The target was a DUF3866 family protein from Promicromonosporaceae: MITWRTATVVSHAKAWTGAQELNVKLHTPLPGRPDDPHATVRALAYTQLVGTPHPGDHVLLNVSALARGLGTGGYALVVGLGQDSVAGP

The starting binder was this nanobody, numbered sequentially along its chain: QVQLQESGGGLVQAGGSLRLSCAKSGRTSIILVAGWFRQAPGKEREFVAAISFVVGNRNYADSVKGRFTILRDKGMNTAYLQMNSLEPEDTAVYYCAALIQDLESLEVPLFWGQGTQVTVSS

Predicted starting complex, target first:
Amino acid sequence: MITWRTATVVSHAKAWTGAQELNVKLHTPLPGRPDDPHATVRALAYTQLVGTPHPGDHVLLNVSALARGLGTGGYALVVGLGQDSVAGP
Amino acid sequence: QVQLQESGGGLVQAGGSLRLSCAKSGRTSIILVAGWFRQAPGKEREFVAAISFVVGNRNYADSVKGRFTILRDKGMNTAYLQMNSLEPEDTAVYYCAALIQDLESLEVPLFWGQGTQVTVSS
Repeated sequence: MITWRTATVVSHAKAWTGAQELNVKLHTPLPGRPDDPHATVRALAYTQLVGTPHPGDHVLLNVSALARGLGTGGYALVVGLGQDSVAGP
Repeated sequence: QVQLQESGGGLVQAGGSLRLSCAKSGRTSIILVAGWFRQAPGKEREFVAAISFVVGNRNYADSVKGRFTILRDKGMNTAYLQMNSLEPEDTAVYYCAALIQDLESLEVPLFWGQGTQVTVSS
């Protein structure tokens, strides 16, 4: 199941060519981890594809692997900027 | 395994049009974000256009705004680049890149195509 969350960017972390790691604050808890309802999580943006999110920006995240507790390096993935909802087909 | 394949490149006269396609293989995955990049001889690879299949927003390099349009299919398997009013400076190898959701592992790896040549003659 694909799981989406909105979040606010708190800060930039590491960066490398074409990629920006972010610390983001989720607006809604991860479905599998309700015990941390306002967690700051790591997110990854491929900046050539989605742009560069800045602190204070709202982002849409794919949190599917993160919500399942899979060993994915602990990243949510940025799939859009400034959106509260998923675009239809 | 998942692969991206570009097609639609070729030789065209200045002022002409081409439409590139980037098709994802594999049945257990969907494109979340796709982009086009290009590399001319002696230059670094540069961004051309990107689209979020999820939220629908699109971005273009300044050099192609108004001439190129990035499109997606409803099935979330193919991205397109419609290139109009082509100029000799658009000559390059065009690469597709995509963030592809694997529905089994839930990972979202980045994939690159192998490239398609676009040549615009004056």

Every structure and outcome here was computed, so the verdicts reflect predictions rather than measured affinities.

The first mutant, Val54Ala with Leu99Gln, was a predicted regression from the starting design, which remained the running best. Val54 in CDR2 had touched the target's Trp4, Val79 and Val86, and Leu99 in CDR3 its Tyr46 and Leu49. The mutant could not be placed reliably, so lost hydrophobic contact was only a plausible explanation.

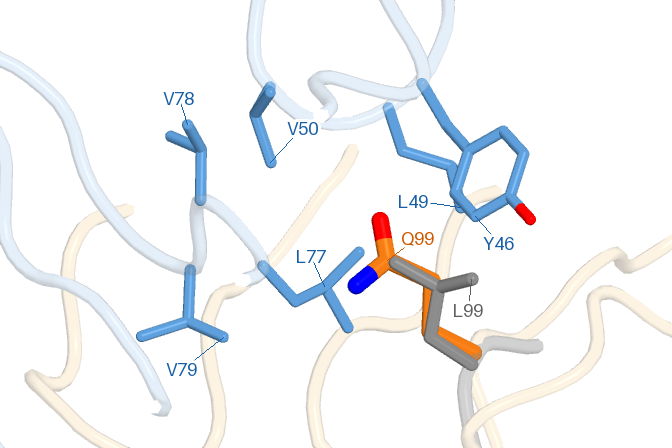
Leu99Gln near target Tyr46, Leu49 and Leu77, with the old side chain gray, the new one orange and target residues blue. Only one of the repeated predictions is pictured each time, with dashes for its possible hydrogen bonds; some don't hold up in repeat predictions, and the text doesn't count them.

Val33Ile with Leu99Val was flagged as a predicted affinity gain and became the running best. In CDR1, Ile33 kept the target's Leu49, Val50 and Val79, while Val99 kept target Tyr46 and exchanged Leu49 for Leu77. The binder's Glu104 also gained a backbone hydrogen bond to target Arg68. The pair may have fitted this hydrophobic patch better, though neither mutation was tested alone.

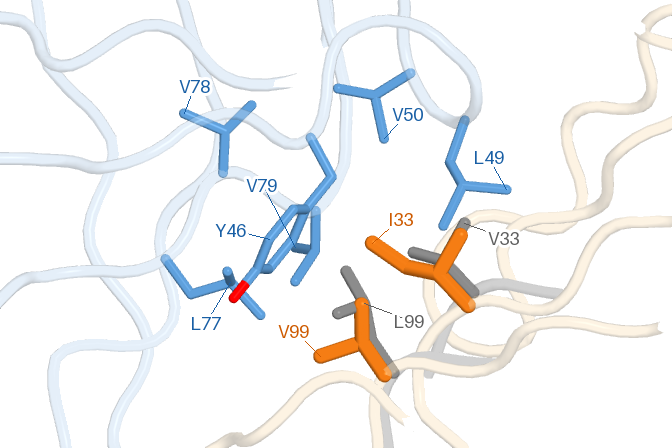
Val33Ile and Leu99Val near target Tyr46, Leu49, Leu77 and Val79.

The Leu106Phe and Val108Ala mutant was expected to bind less tightly than the running best. In CDR3, Phe106 kept the target's Ser64 and Arg68 and added Met1, but Ala108 only grazed target Leu77, where valine had rested. The bond from binder Glu104 also disappeared.

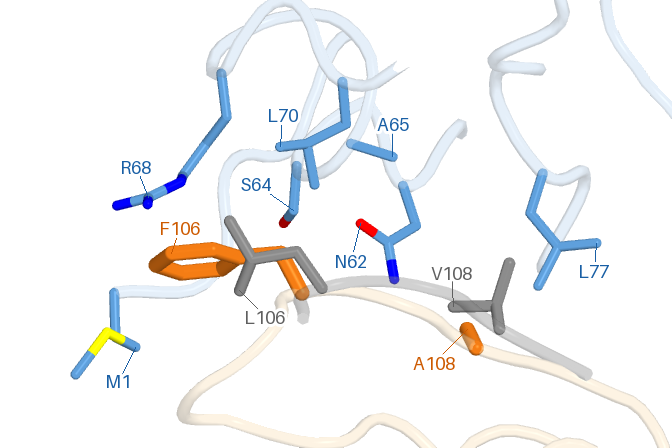
Leu106Phe and Val108Ala near target Met1, Ser64, Arg68 and Leu77.

Built from the same running best, Leu32Phe with Ala50Glu was predicted to be a far weaker binder. Leu32 in CDR1 had skimmed the target's Trp4, Asn62, Leu77 and Val79, and Ala50 in CDR2 had sat against its Leu49. No dependable complex emerged, though added bulk or a charge beside leucine could have been responsible.

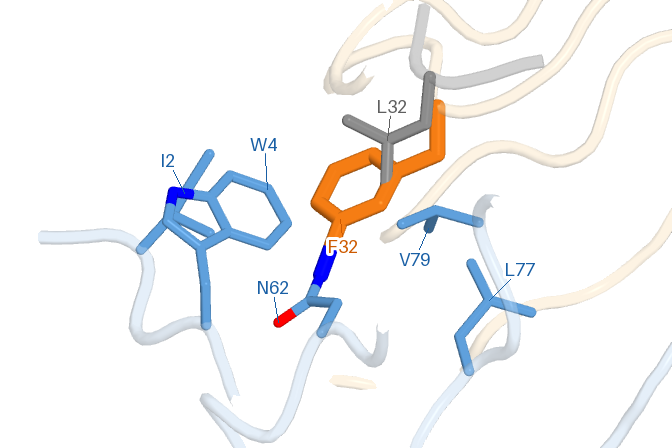
Leu32Phe near target Trp4, Asn62, Leu77 and Val79.

With Val55Leu and Val108Ala, the modelled hold on the target became much looser. In CDR2, residue 55 moved from the target's Gln83 to Leu60 and Gly80. Ala108 again scarcely reached target Leu77, and binder Val99 lost it too, suggesting that this hydrophobic side chain was left poorly covered.

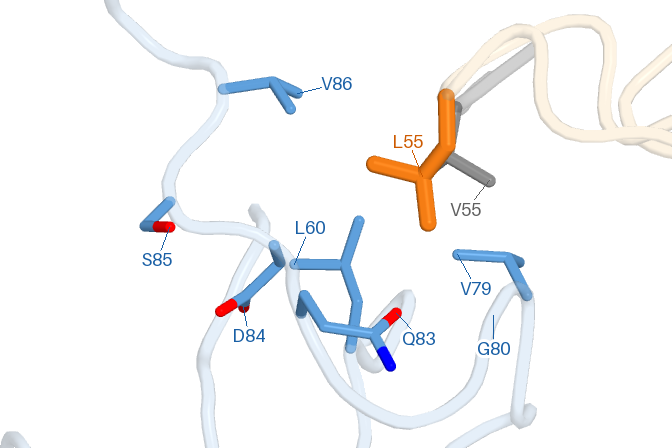
Val55Leu near target Leu60, Gly80 and Gln83.

Ser52Thr with Asn57Thr, both in CDR2, came out as a computed regression. Ser52 had hydrogen-bonded to the backbone of target Val79, whereas threonine merely leaned against that residue. Thr57 brushed target Asp84, apparently too little to compensate.

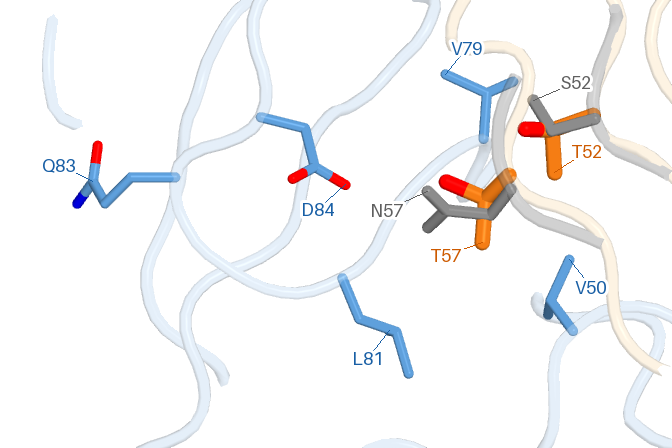
Ser52Thr and Asn57Thr near target Val79 and Asp84.

For Ala34Tyr with Val54Ala, the prediction flagged a large affinity loss. Ala34 in CDR1 had lightly touched target Leu49, and tyrosine found no lasting partner. Ala54 kept the target's Trp4 but let go of Val79 and Val86. The whole binder shifted, so the damage may have extended beyond either site.

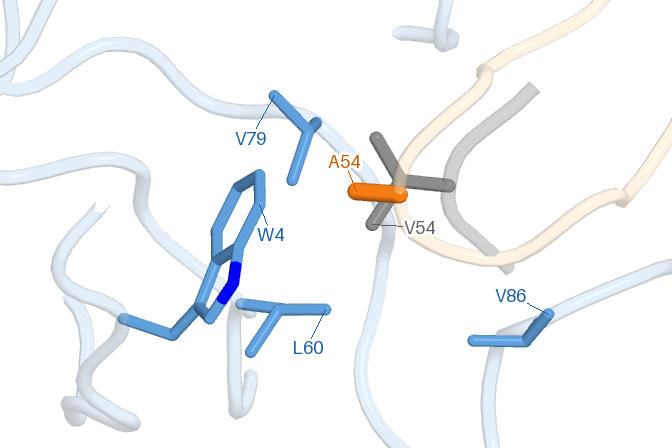
Val54Ala near target Trp4, Val79 and Val86.

The Leu32Ala and Ser105Asp mutant was predicted to bind less tightly. Ala32 retained only a faint contact with target Leu77, and Asp105 in CDR3 only grazed the target's Ala65 and Arg68, despite the arginine's opposite charge. The binder shifted, and its Gln101 and Leu103 both left target Ile2.

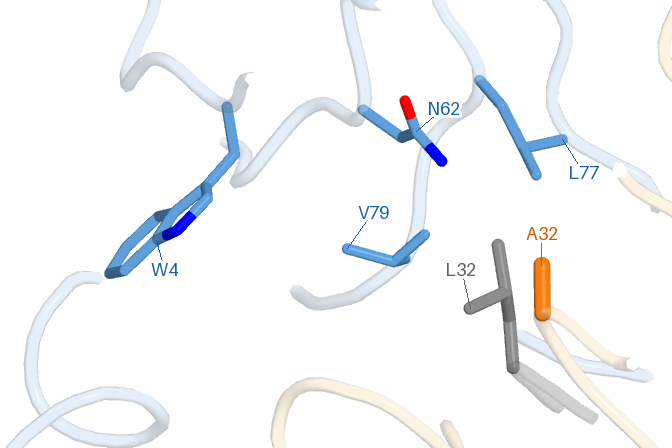
Leu32Ala near target Trp4, Asn62 and Leu77.

Introducing Leu32Asn and Val108Ile into the running best gave a weaker predicted binder. Asn32 hydrogen-bonded to target Asn62, and Ile108 kept target Leu77 while adding a backbone bond to Tyr46. However, the binder's Gln101 and Leu103 lost target Ile2, and its Leu106 lost target Ser64. The new bonds apparently did not repay those losses.

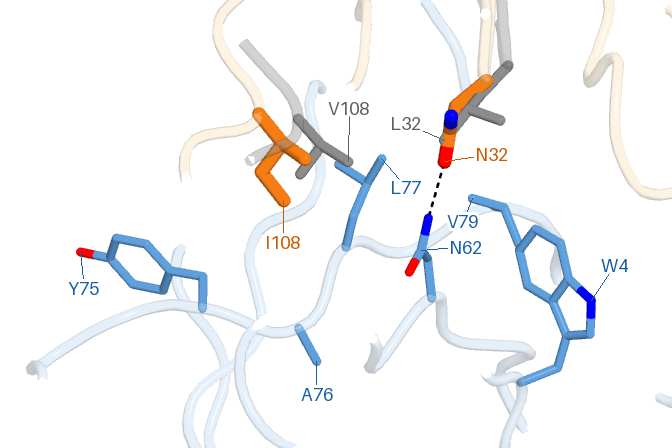
Leu32Asn and Val108Ile near target Asn62 and Leu77.

Ile33Phe with Ser105Gly greatly loosened the computed hold. Ile33 had nestled among the target's Leu49, Val50 and Val79, while Ser105 had hardly met its Arg68. A ring might have crowded that patch, or glycine made CDR3 too flexible, but there was no trustworthy complex in which to check.

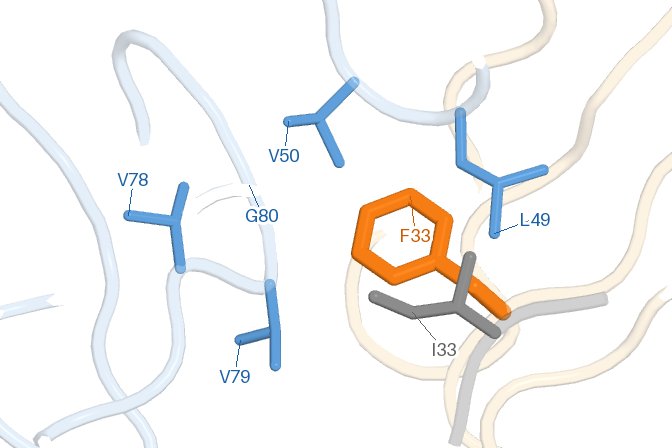
Ile33Phe near target Leu49, Val50 and Val79.

Ser52Asn with Val55Arg registered as a predicted step back from the running best. Asn52 preserved the bond to the backbone of target Val79, and residue 55 traded target Gln83 for Leu60, an unpromising partner for a charged side chain. Binder Ile33 lost target Val50 and binder Val54 lost target Val79, so the cost may have been hydrophobic.

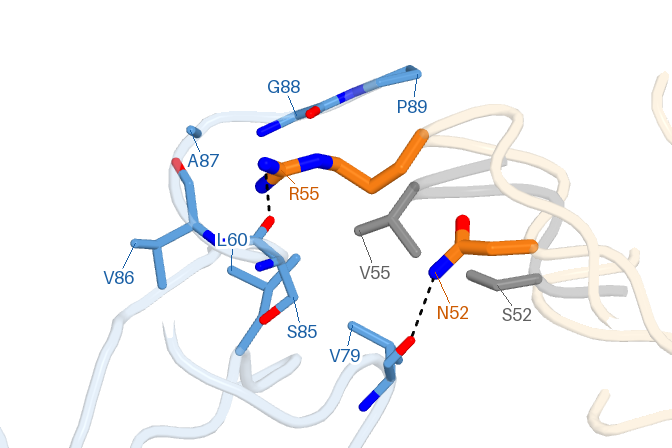
Ser52Asn and Val55Arg near target Leu60 and Val79.

Ser105Pro with Leu106Tyr was flagged for a large predicted loss of affinity. Proline, like serine, only skimmed target Arg68. Tyr106 kept that arginine but swapped target Ser64 for Leu70, and binder Leu103 came away from target Ile2. A stiffer loop carrying a larger ring may have seated poorly.

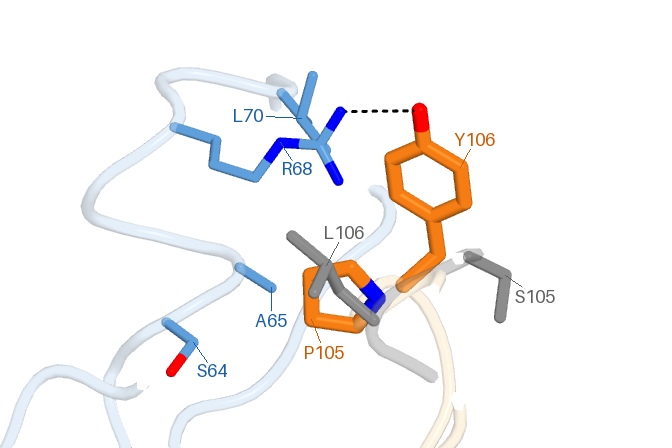
Ser105Pro and Leu106Tyr near target Ser64, Arg68 and Leu70, with the old binder laid onto the new pose.

The Leu106Ile and Val108Arg mutant was expected to bind about as well as the running best, and was not kept. Ile106 moved to the target's Ala65, Gly73 and Gly74, while Arg108 left target Leu77 and brushed Trp16. Binder Leu32 settled against the target's Trp4, Asn62 and Leu77, perhaps making up for what CDR3 gave away.

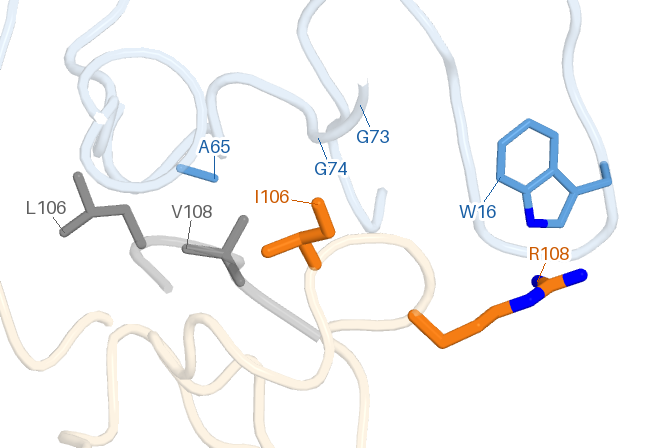
Leu106Ile and Val108Arg near target Trp16, Ala65, Gly73 and Gly74, with the old binder laid onto the new pose.

Made from the running best, Ile30Val with Glu104Arg was by far the weaker binder in prediction. Residue 30 in CDR1 lost its slight touch on target Ile2, and residue 104 its backbone bond to target Arg68. Binder Leu103 took over that bond but left target Ile2. Repulsion between the arginines may have displaced the loop.

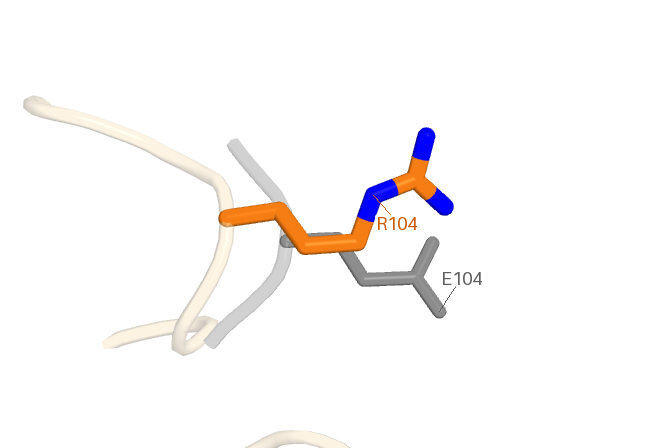
Glu104Arg, with the old binder laid onto the new pose and no target residue close enough to draw.

With Asn57Ser and Ser105Thr, the modelled hold tightened, and this mutant became the running best. Residue 57 had no stable target contact before or after. Thr105 made a backbone hydrogen bond to target Arg68, which serine had only grazed. That offered a possible explanation, although an indirect contribution from Ser57 could not be excluded.

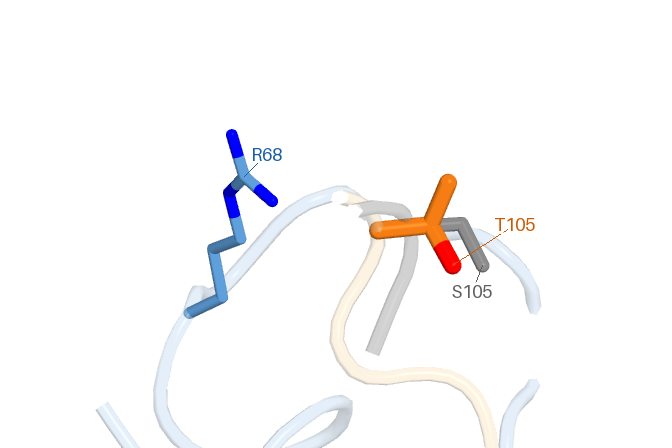
Ser105Thr beside target Arg68.

Ile33Leu with Asn59Ile was a predicted improvement and took over as the running best. Leu33 retained the target's Leu49, Val50 and Val79. In CDR2, Asn59 had scarcely reached target Leu49, whereas isoleucine lay against Val50. Together the mutations plausibly extended the hydrophobic cover over this helical stretch.

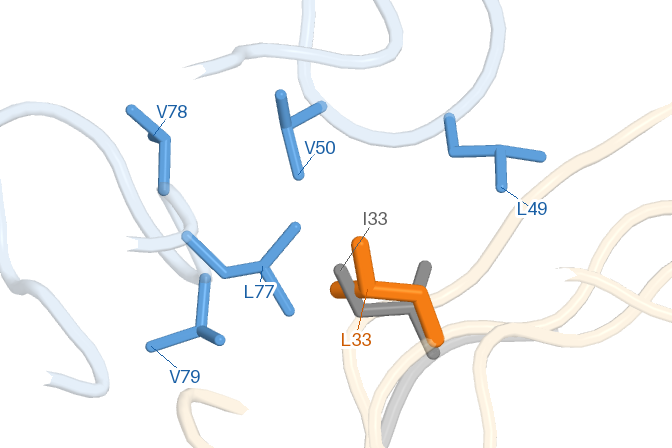
Ile33Leu near target Leu49, Val50 and Val79.

For Glu104Tyr with Leu106Ala, the prediction signalled an affinity loss. Tyr104 kept the backbone bond to target Arg68. Ala106 still met the target's Ser64 and Arg68 but no longer reached Met1. Either the smaller side chain or the removal of a negative charge near the arginine could have mattered.

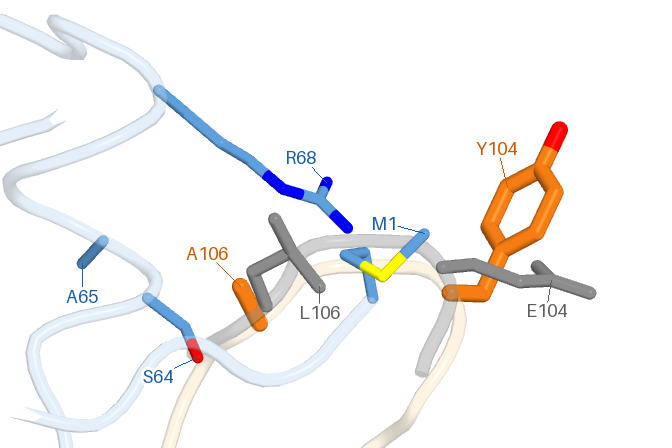
Glu104Tyr and Leu106Ala near target Met1, Ser64 and Arg68.

The Val99Tyr and Val108Leu mutant was expected to bind far less tightly. Tyr99 hydrogen-bonded to target Tyr46 and exchanged Leu77 for Leu49, while Leu108 stayed on target Leu77. Elsewhere, binder Phe37 lost target Gln48 and binder Leu110 lost target Tyr46, as though the extra bulk had pushed them away.

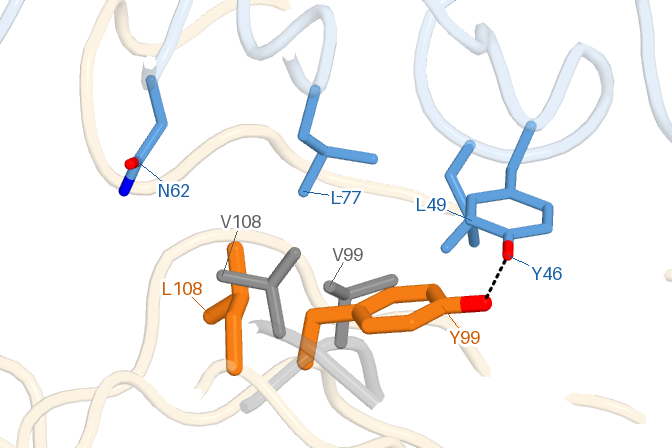
Val99Tyr and Val108Leu near target Tyr46, Leu49 and Leu77.

Adding Leu32Glu and Val99Ala to the running best produced a weaker predicted binder. Glu32 went beyond leucine's light contacts, hydrogen-bonding to target Asn62 and resting against Leu77. Ala99 kept target Tyr46 but fell short of Leu77. Binder Leu33 also lost target Val50, and binder Leu103 lost target Ile2, so a polar gain again seemed to be outweighed by hydrophobic losses.

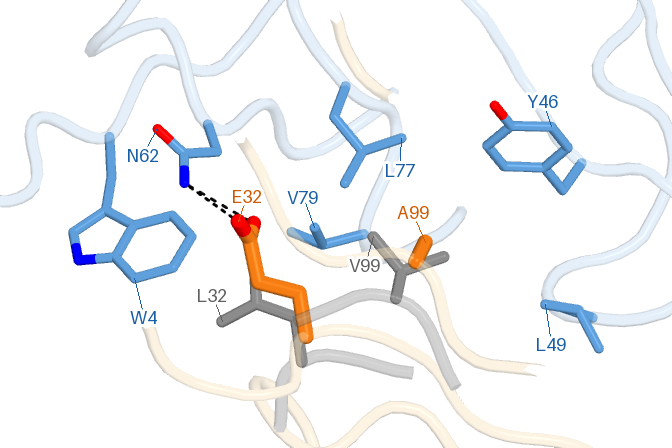
Leu32Glu and Val99Ala near target Tyr46, Asn62 and Leu77.

The best design overall carried Val33Leu, Asn57Ser, Asn59Ile, Leu99Val and Ser105Thr, and was predicted to bind far better than the start: QVQLQESGGGLVQAGGSLRLSCAKSGRTSIILLAGWFRQAPGKEREFVAAISFVVGSRIYADSVKGRFTILRDKGMNTAYLQMNSLEPEDTAVYYCAAVIQDLETLEVPLFWGQGTQVTVSS

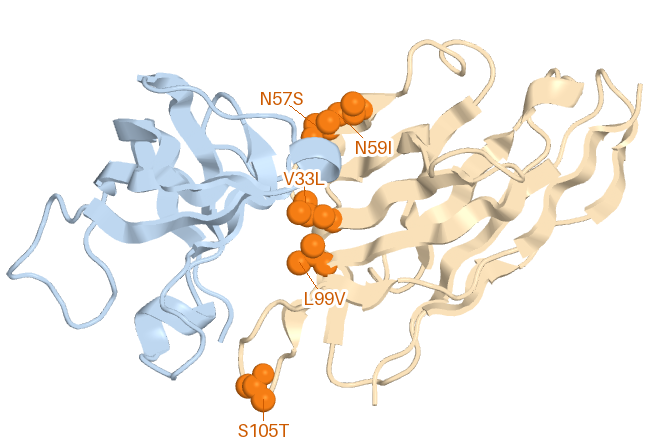
The final complex, with the target pale blue, the binder pale orange and the side chains that differ from the start as orange spheres.

The predictions favored a binder that covered the target's Tyr46, Leu49, Val50, Leu77 and Val79 with medium-sized aliphatic side chains: leucine or isoleucine at 33, isoleucine at 59, valine at 54, 99 and 108, and leucine at 110. The binder's Phe37, Phe47 and Ala50 completed the cover over target Gln48 and Leu49. Around that core, they favored hydrogen bonds from binder Ser52 to the backbone of target Val79, from binder Gln101 to target Asn62, and from the CDR3 backbone to target Arg68, with glutamate at 104 and threonine at 105. Binder leucines at 103 and 106 suited the target's Ile2 and its helix at Ser64 and Arg68, respectively.

Because mutations came in pairs, the warnings for single positions remained inferences. The predictions disfavored mutants with aromatic rings at binder positions 32, 33, 34, 99 or 106, alanine at 32, 54, 99, 106 or 108, larger residues at 52 or 55, glutamate at 50, or arginine at 104. They also disfavored new hydrogen bonds, such as those from polar residues at 32, when existing hydrophobic contacts were lost along the way.